# Designing a nanobody against an Aquimarina glycosyltransferase

The target is a glycosyltransferase from Aquimarina, possibly a single domain of it: MKTGIIIPCNNKDKSFDITVFLNFIQKENDFHLCFVNDGSKNKSIDKLENIQSSYPHKTSIINIKKNSAKAAAVRAGAKYLQNRNDIRLVELPL

The starting nanobody, numbered sequentially like the target: QVQLVESGGGSVQAGGSLRLSCAASGSNFDINLMAWFRQAPGKGREGVAVIANGRTLADAVKGRFTISQDNAKNTLYLQMNSLKPEDTAMYYCAAANYYFSGGSPYPYEQYAYWGQGTQVTVSS

Predicted starting complex, target first:
Amino acid sequence: MKTGIIIPCNNKDKSFDITVFLNFIQKENDFHLCFVNDGSKNKSIDKLENIQSSYPHKTSIINIKKNSAKAAAVRAGAKYLQNRNDIRLVELPL
Amino acid sequence: QVQLVESGGGSVQAGGSLRLSCAASGSNFDINLMAWFRQAPGKGREGVAVIANGRTLADAVKGRFTISQDNAKNTLYLQMNSLKPEDTAMYYCAAANYYFSGGSPYPYEQYAYWGQGTQVTVSS
Repeated sequence: MKTGIIIPCNNKDKSFDITVFLNFIQKENDFHLCFVNDGSKNKSIDKLENIQSSYPHKTSIINIKKNSAKAAAVRAGAKYLQNRNDIRLVELPL
Repeated sequence: QVQLVESGGGSVQAGGSLRLSCAASGSNFDINLMAWFRQAPGKGREGVAVIANGRTLADAVKGRFTISQDNAKNTLYLQMNSLKPEDTAMYYCAAANYYFSGGSPYPYEQYAYWGQGTQVTVSS
């Protein structure tokens, strides 16, 4: 049973540092990272797809309606993770 | 709580055209992914076309079917041209709040909301 973490990727500017998540997920087996992309204007989606391909059992990338509010990203991530059989707990980032 | 209602099905001769519609209603319009599926008698349900954010993500019947949407009317369309007898099937509208990057948009398990279907019959 894993802890699911919802990570909204609707960038504000600089705060989405993919290296932090990569370093975390390399070492962790009790977590599943769910990245939520709303099609905002950063290029992180390519980098996230590379991470997902490397760690397909520990990461997911879901796409939601373009330019959605943070609340919509949280709802979509929660709905996705709640439907997984291997997720016991769902947590939100700050 | 999204309700999907298909219309526009019917009988047509081979070579003809039909336009299917799917009206979406309900209290939650955070729908990102919409699709048409079809199921012929004795066969599995298969994806036909998928759209998200105004972009066609997949089209299994290239050159003959076109998926589109009208956000002002919350309506999904499937324009079917050059119809063939093998297109005979029950056509379903489906929707989801999200879709996966890098994965196929066709697995029906991904879609949370489904219509009742509209029959398309293409005669020789």

Every structure and binding effect described here is computed, not measured.

## Arginine in place of Tyr98

The binder's Tyr98, in CDR3, rests against the target's Ile62 and Ala76. What happens when it becomes arginine?

The modelled interface deteriorates sharply, leaving no reliable pose, so the starting nanobody remains the working design. This nonpolar patch probably suits an aromatic ring better than a charged group.

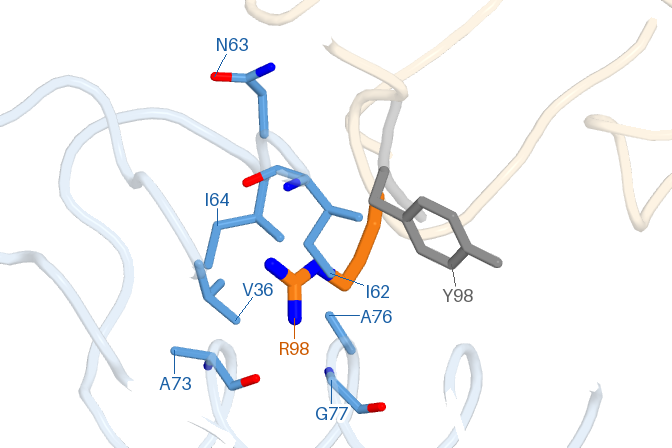
Arginine in place of Tyr98 near target Ile62 and Ala76, overlaid on the earlier pose, with the old side chain gray, the new one orange and target residues blue. Each close-up shows one of several predicted models, with close polar atoms joined by dashes; the text counts only contacts that most of the models share.

## Arginine in place of Asn53, histidine in place of Phe100

Asn53 in CDR2 has no lasting target contact, while Phe100 in CDR3 lies against the target's Ile62 and Tyr80. How does this pair of mutations fare?

The variant is a much poorer predicted binder and cannot be placed with confidence. Histidine may be too polar for that surface, but either mutation could be responsible.

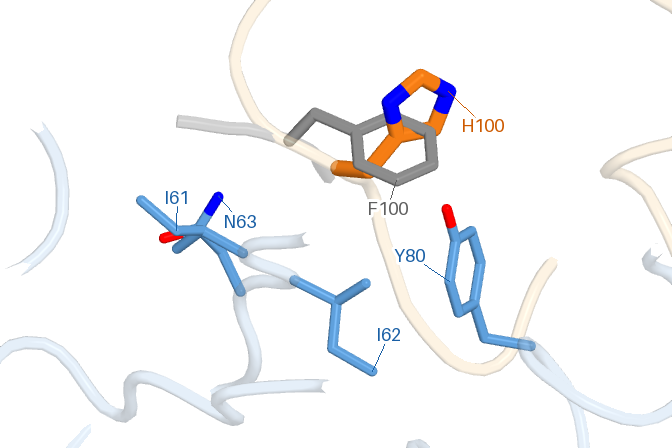
Histidine in place of Phe100, beside target Ile62 and Tyr80.

## Methionine in place of Asn97, asparagine in place of Ser104

In CDR3, Asn97 grazes the target's Asn63 and Ile64, and Ser104 makes no steady contact. Does changing them matter?

The modelled interface improves, and both mutations enter the working design. Met97 only brushes target Asn63, Ile64 and Lys65, and Asn104 stays unengaged, so the contacts do not explain the gain.

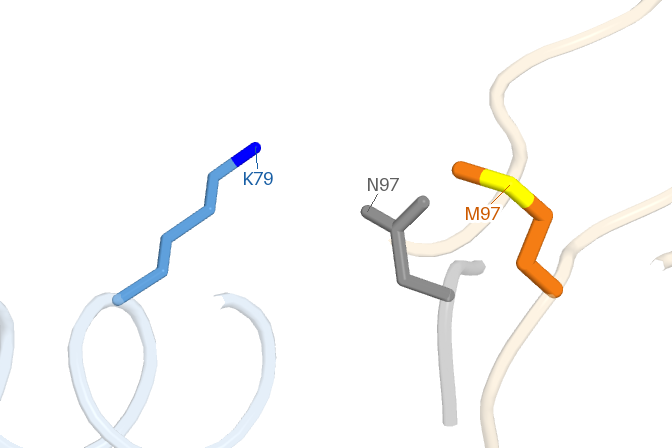
Methionine in place of Asn97, with target Lys79.

## Tryptophan in place of Asn32, glycine in place of Tyr98

Asn32 in CDR1 hydrogen-bonds to the backbone of target Asn63 and Ile64 and leans on Ile64 and Lys65. Tyr98 covers target Ile62 and Ala76. What comes of enlarging one and shrinking the other?

The result is a poorer predicted binder. In a shifted pose, Trp32 lies along target residues 63 to 65 without hydrogen bonds, and Gly98 bonds through its backbone to target Tyr80. New contacts, including a salt bridge from binder Asp30 to target Arg75, apparently fail to offset the losses.

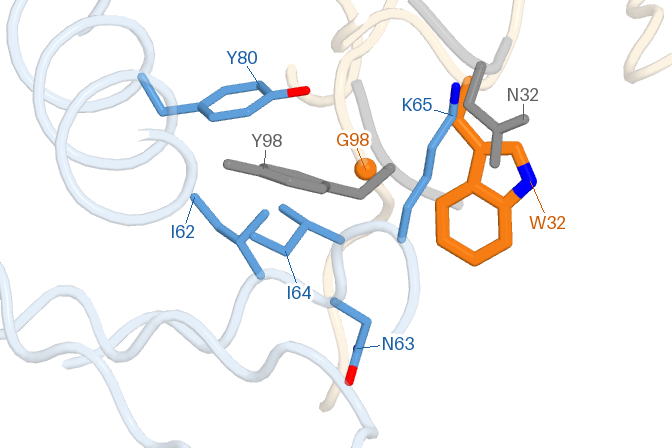
Tryptophan in place of Asn32 and glycine in place of Tyr98 near target Ile62 to Lys65 and Tyr80, with the old binder overlaid on the new pose.

## Leucine in place of Tyr99

Tyr99 in CDR3 sits against the target's Asn63 and hydrogen-bonds to it through its backbone. Can leucine do the same job?

The modelled interface deteriorates severely, and no dependable pose emerges. Leucine has the same backbone groups, so the tyrosine side chain probably matters for packing or for holding the loop in position.

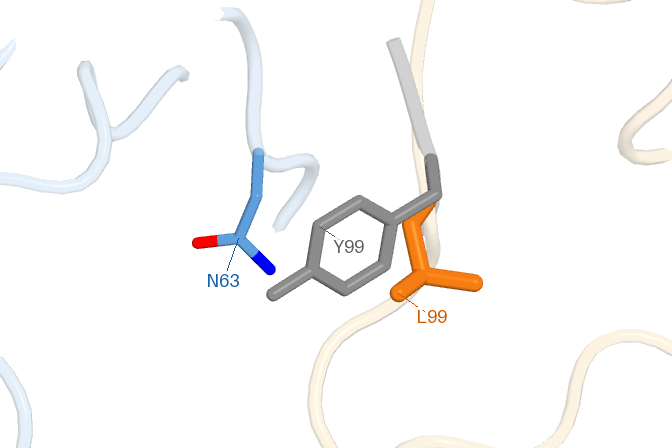
Leucine in place of Tyr99, beside target Asn63.

## Tyrosine in place of Ile31

Ile31 in CDR1 only skims the target's Lys65. What does an aromatic ring do here?

Predicted binding is essentially unchanged, and the working design keeps isoleucine. Tyr31 also just skims that lysine, suggesting that the side chain contributes little in this pose.

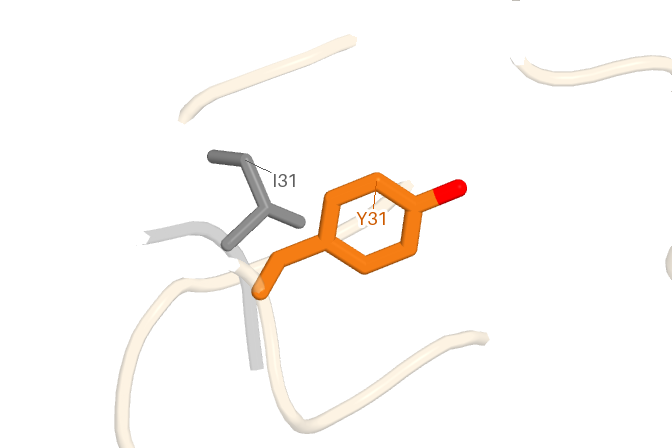
Tyrosine in place of Ile31, with no target residue close enough to draw.

## Threonine in place of Ala58, asparagine in place of Met97

Ala58 in CDR2 has no steady target contact, and Met97 brushes target residues 63 to 65. What follows from changing the first and reverting the second?

This is a far poorer predicted binder, with no trustworthy pose. The starting nanobody has a pose despite carrying Asn97, which casts suspicion on threonine, though this variant cannot separate the two.

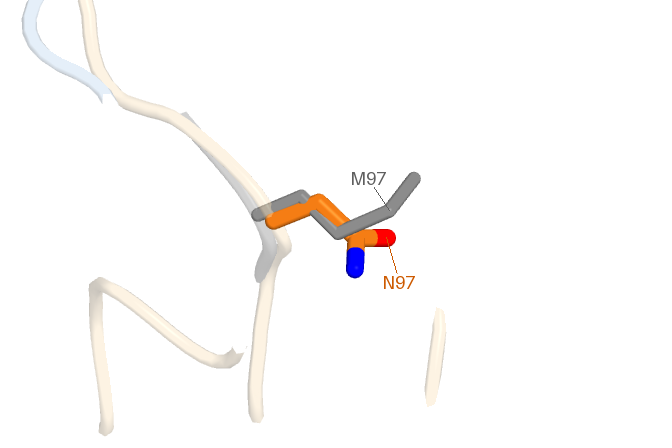
Asparagine in place of Met97, overlaid on the earlier pose, with no target residue close enough to draw.

## Leucine in place of Asn32, tyrosine in place of Phe100

Asn32 bonds to the target backbone at Asn63 and Ile64, and Phe100 meets target Ile62 and Tyr80. How do these similarly sized replacements perform?

The modelled interface deteriorates. Tyr100 keeps the same partners, but Leu32 only packs against target Ile64. The pose shifts, bringing binder Met97 onto target Lys79 and binder Tyr98 onto target Tyr80. Losing the asparagine's hydrogen bonds is a plausible cause, although the added hydroxyl may also cost something.

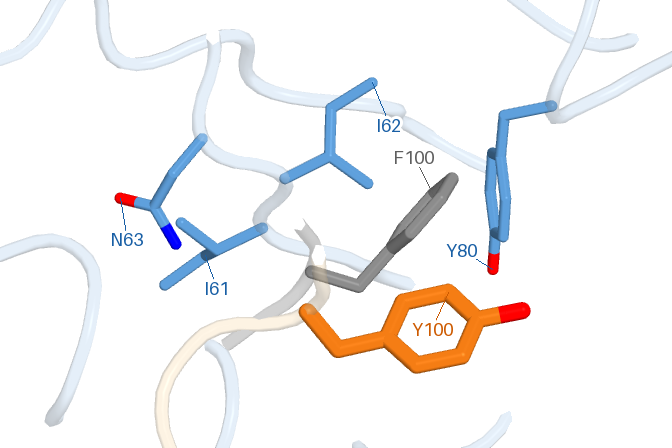
Tyrosine in place of Phe100, beside target Ile62 and Tyr80.

## Leucine in place of both Phe29 and Tyr99

The backbone of Phe29 in CDR1 bonds to the target's Lys65, and that of Tyr99 to its Asn63. What is the effect of two leucines?

The variant is a much poorer predicted binder and finds no convincing pose. Leu99 does this on its own, so little can be learned about position 29.

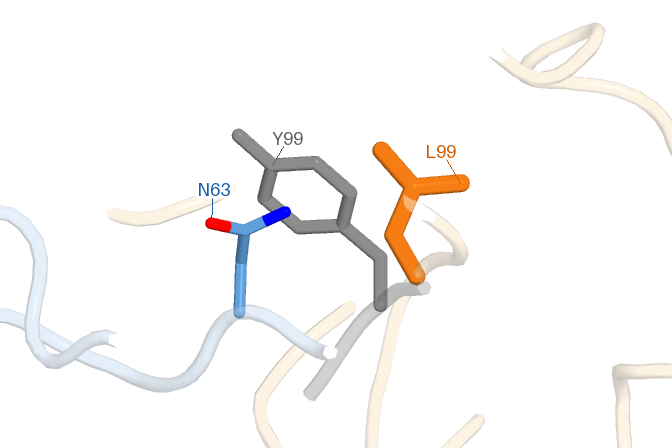
Leucine in place of Tyr99, next to target Asn63.

## Aspartate in place of Tyr98, leucine in place of Phe100

Between them, these rings cover the target's Ile62, Ala76 and Tyr80. How does the binder respond to replacing both?

The modelled interface deteriorates drastically, and the pose becomes uncertain. Aspartate, like arginine earlier, probably suits the nonpolar patch badly, while leucine offers less surface than phenylalanine. Their separate effects are unknown.

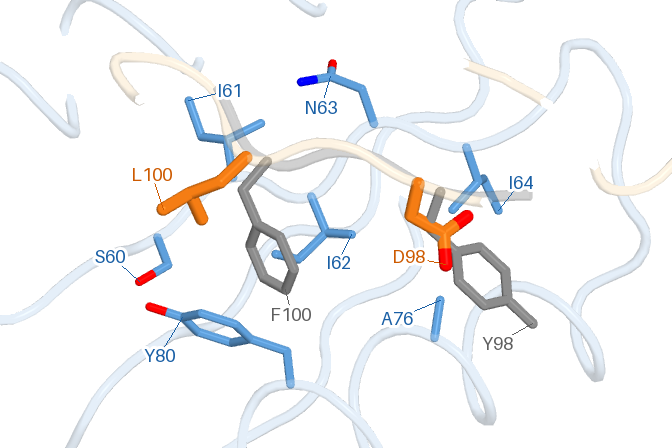
Aspartate in place of Tyr98 and leucine in place of Phe100, near target Ile62, Ala76 and Tyr80.

## Aspartate in place of Asn53

Asn53 has no regular partner on the target. What does a negative charge change?

It gives a better predicted binder, which becomes the working design. Asp53 settles against target Lys65 and hydrogen-bonds to the backbone of Lys66, and these lysines probably favor an acidic neighbor.

The pose also shifts. Binder Asp30 gains a salt bridge to target Arg75, Met97 packs on that arginine, and Asn32 bonds to the target backbone at Lys65 instead of Asn63. Binder Tyr98 leaves target Ala76, and Ser101 loses its backbone pairing with target Ile61.

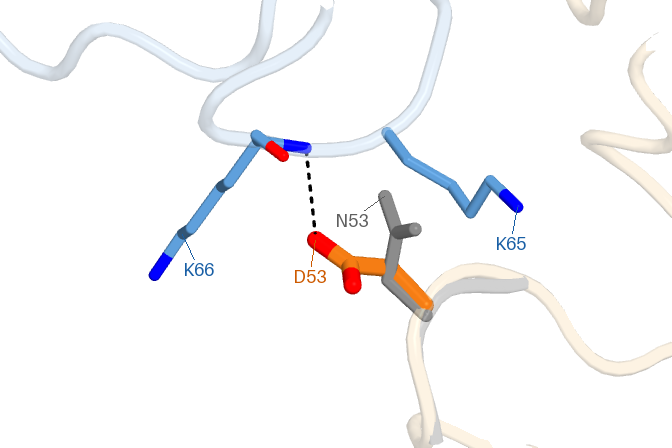
Aspartate in place of Asn53 beside target Lys65 and Lys66, with the old binder overlaid on the new pose.

## Arginine in place of Ile31, tyrosine in place of Met97

The backbone of Ile31 now bonds to the target's Lys65, and Met97 lies against its Arg75 and Lys79. What do larger side chains bring?

The modelled interface deteriorates greatly. Both new residues merely graze the target. Some earlier CDR3 contacts return as the pose shifts, but Asp30 loses its salt bridge and Asn32 its bond to the target backbone. Repulsion between Arg31 and target Lys65, or a poor fit for Tyr97, could be the cause.

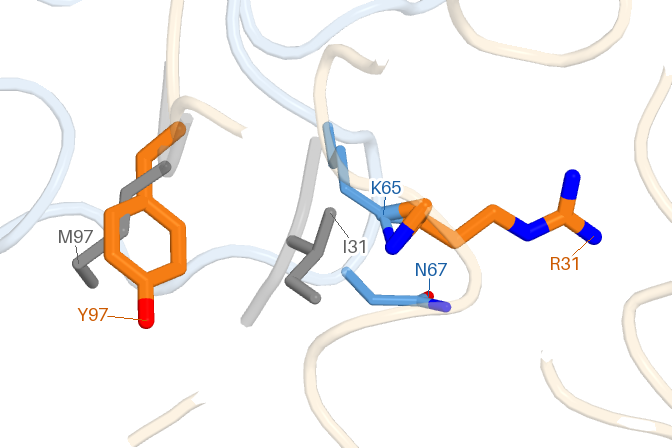
Tyrosine in place of Met97 and arginine in place of Ile31, with target Lys65 and Asn67 and the old binder overlaid on the new pose.

## Threonine in place of Ala58

Ala58 still makes no consistent target contact. What does this mutation do alone?

It yields a far poorer predicted binder. Thr58 does not engage the target either, yet binder Tyr99 loses its packing against target Ile64. The contacts explain little, though the branched side chain may disturb the nanobody's own structure.

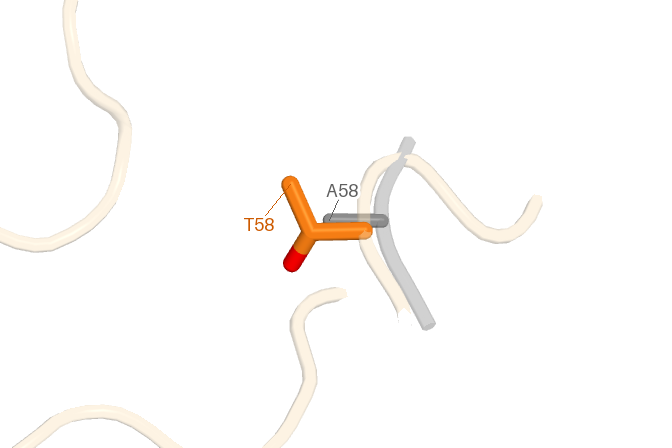
Threonine in place of Ala58, with no target residue close enough to draw.

## Glutamate in place of Asp30, alanine in place of Ser101

Asp30 in CDR1 packs against the target's Arg75 and forms a salt bridge with it. Ser101 in CDR3 hydrogen-bonds to target Asn63. How do these modest mutations turn out?

The modelled interface deteriorates markedly. Glu30 keeps the salt bridge but loses the packing, and Ala101 has no hydroxyl to bond with. Either loss may matter, and retaining the charge pair is evidently not enough.

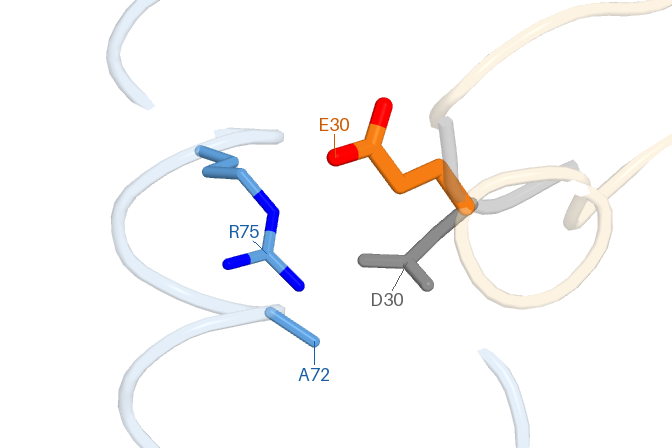
Glutamate in place of Asp30, near target Ala72 and Arg75.

## Alanine in place of Phe29, glutamate in place of Ser101

Phe29 now has no steady target contact, while Ser101 bonds to the target's Asn63. Where does this combination lead?

The variant is a better predicted binder, and the working design takes both mutations. Ala29 lightly touches target Lys65, Ala72 and Arg75, and Glu101 only grazes Asn63, so the serine's bond appears dispensable. Binder Asn28 gains a backbone bond to target Lys65, and Met97 reaches target Ala76. Removing the ring may let CDR1 settle, or the added charge may suit this basic face.

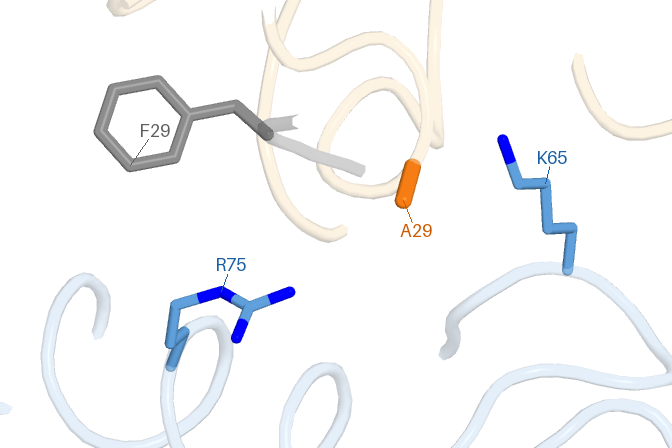
Alanine in place of Phe29 near target Lys65 and Arg75, with the old binder overlaid on the new pose.

## Phenylalanine in place of Asp53

Asp53 rests against the target's Lys65. How does a ring compare?

The modelled interface deteriorates. Phe53 packs on the same lysine, and binder Glu109 gains a backbone bond to target Asn83. Since aspartate also outperforms neutral asparagine, its charge probably matters more than bulk.

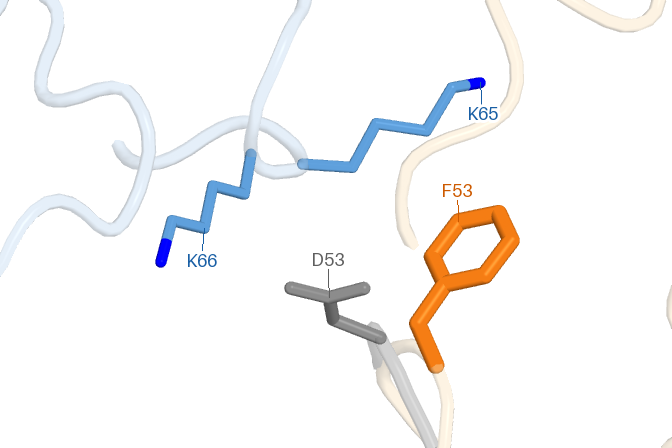
Phenylalanine in place of Asp53, beside target Lys65 and Lys66.

## Aspartate in place of Asn28

Asn28 in CDR1 bonds through its backbone to the target's Lys65. Does an acid make a difference here?

The modelled interface holds about level, and the working design keeps asparagine. Asp28 makes the same bond, which probably depends little on the side chain.

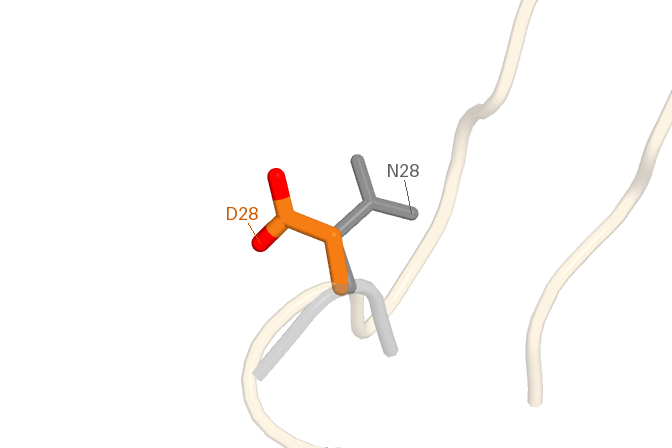
Aspartate in place of Asn28, with no target residue close enough to draw.

## What the predictions favor

The best design carries Ala29, Asp53, Met97, Glu101 and Asn104. It is a far better predicted binder than the starting nanobody, with a confidently modelled interface.

Its sequence is: QVQLVESGGGSVQAGGSLRLSCAASGSNADINLMAWFRQAPGKGREGVAVIADGRTLADAVKGRFTISQDNAKNTLYLQMNSLKPEDTAMYYCAAAMYYFEGGNPYPYEQYAYWGQGTQVTVSS

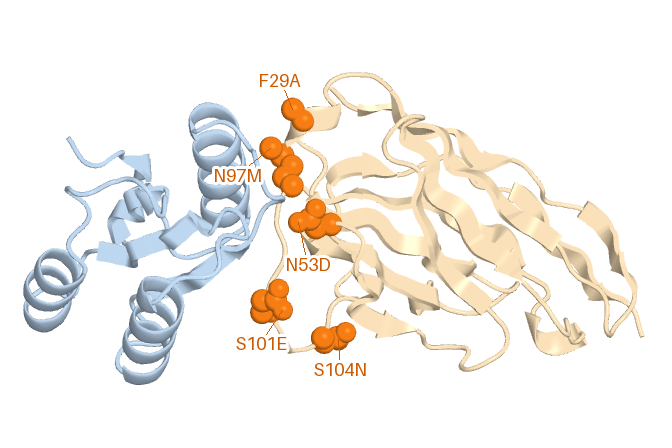
The final complex, with the target pale blue, the binder pale orange and side chains that differ from the start as orange spheres.

The predictions favor an aromatic core in CDR3. Tyr98 and Phe100 cover the target's strand residue Ile62 and helix residue Tyr80, with Tyr98 also meeting Lys79 and bonding to Asn83. Binder Tyr99 pairs its backbone with target Asn63 and packs against Asn63 and Ile64. Alongside, the flexible, nonpolar Met97 lies against the target helix at Arg75, Ala76 and Lys79.

Around that core, they favor short acidic and polar side chains: Asp30 against target Arg75, Asp53 against target Lys65, and Asn32 bonding to that lysine's backbone. Binder positions 28 and 31 contribute backbone bonds to the same lysine. Ala29, Glu101 and Asn104 arrive only in paired mutations, so their individual worth is uncertain.

The clearest things to avoid in the binder, by these predictions, are arginine at 98, leucine at 99, phenylalanine at 53 and threonine at 58, even though that last position makes no steady target contact. Paired mutations also caution against replacing Asp30, Asn32 or Phe100, and against adding positive charge near this lysine-rich face.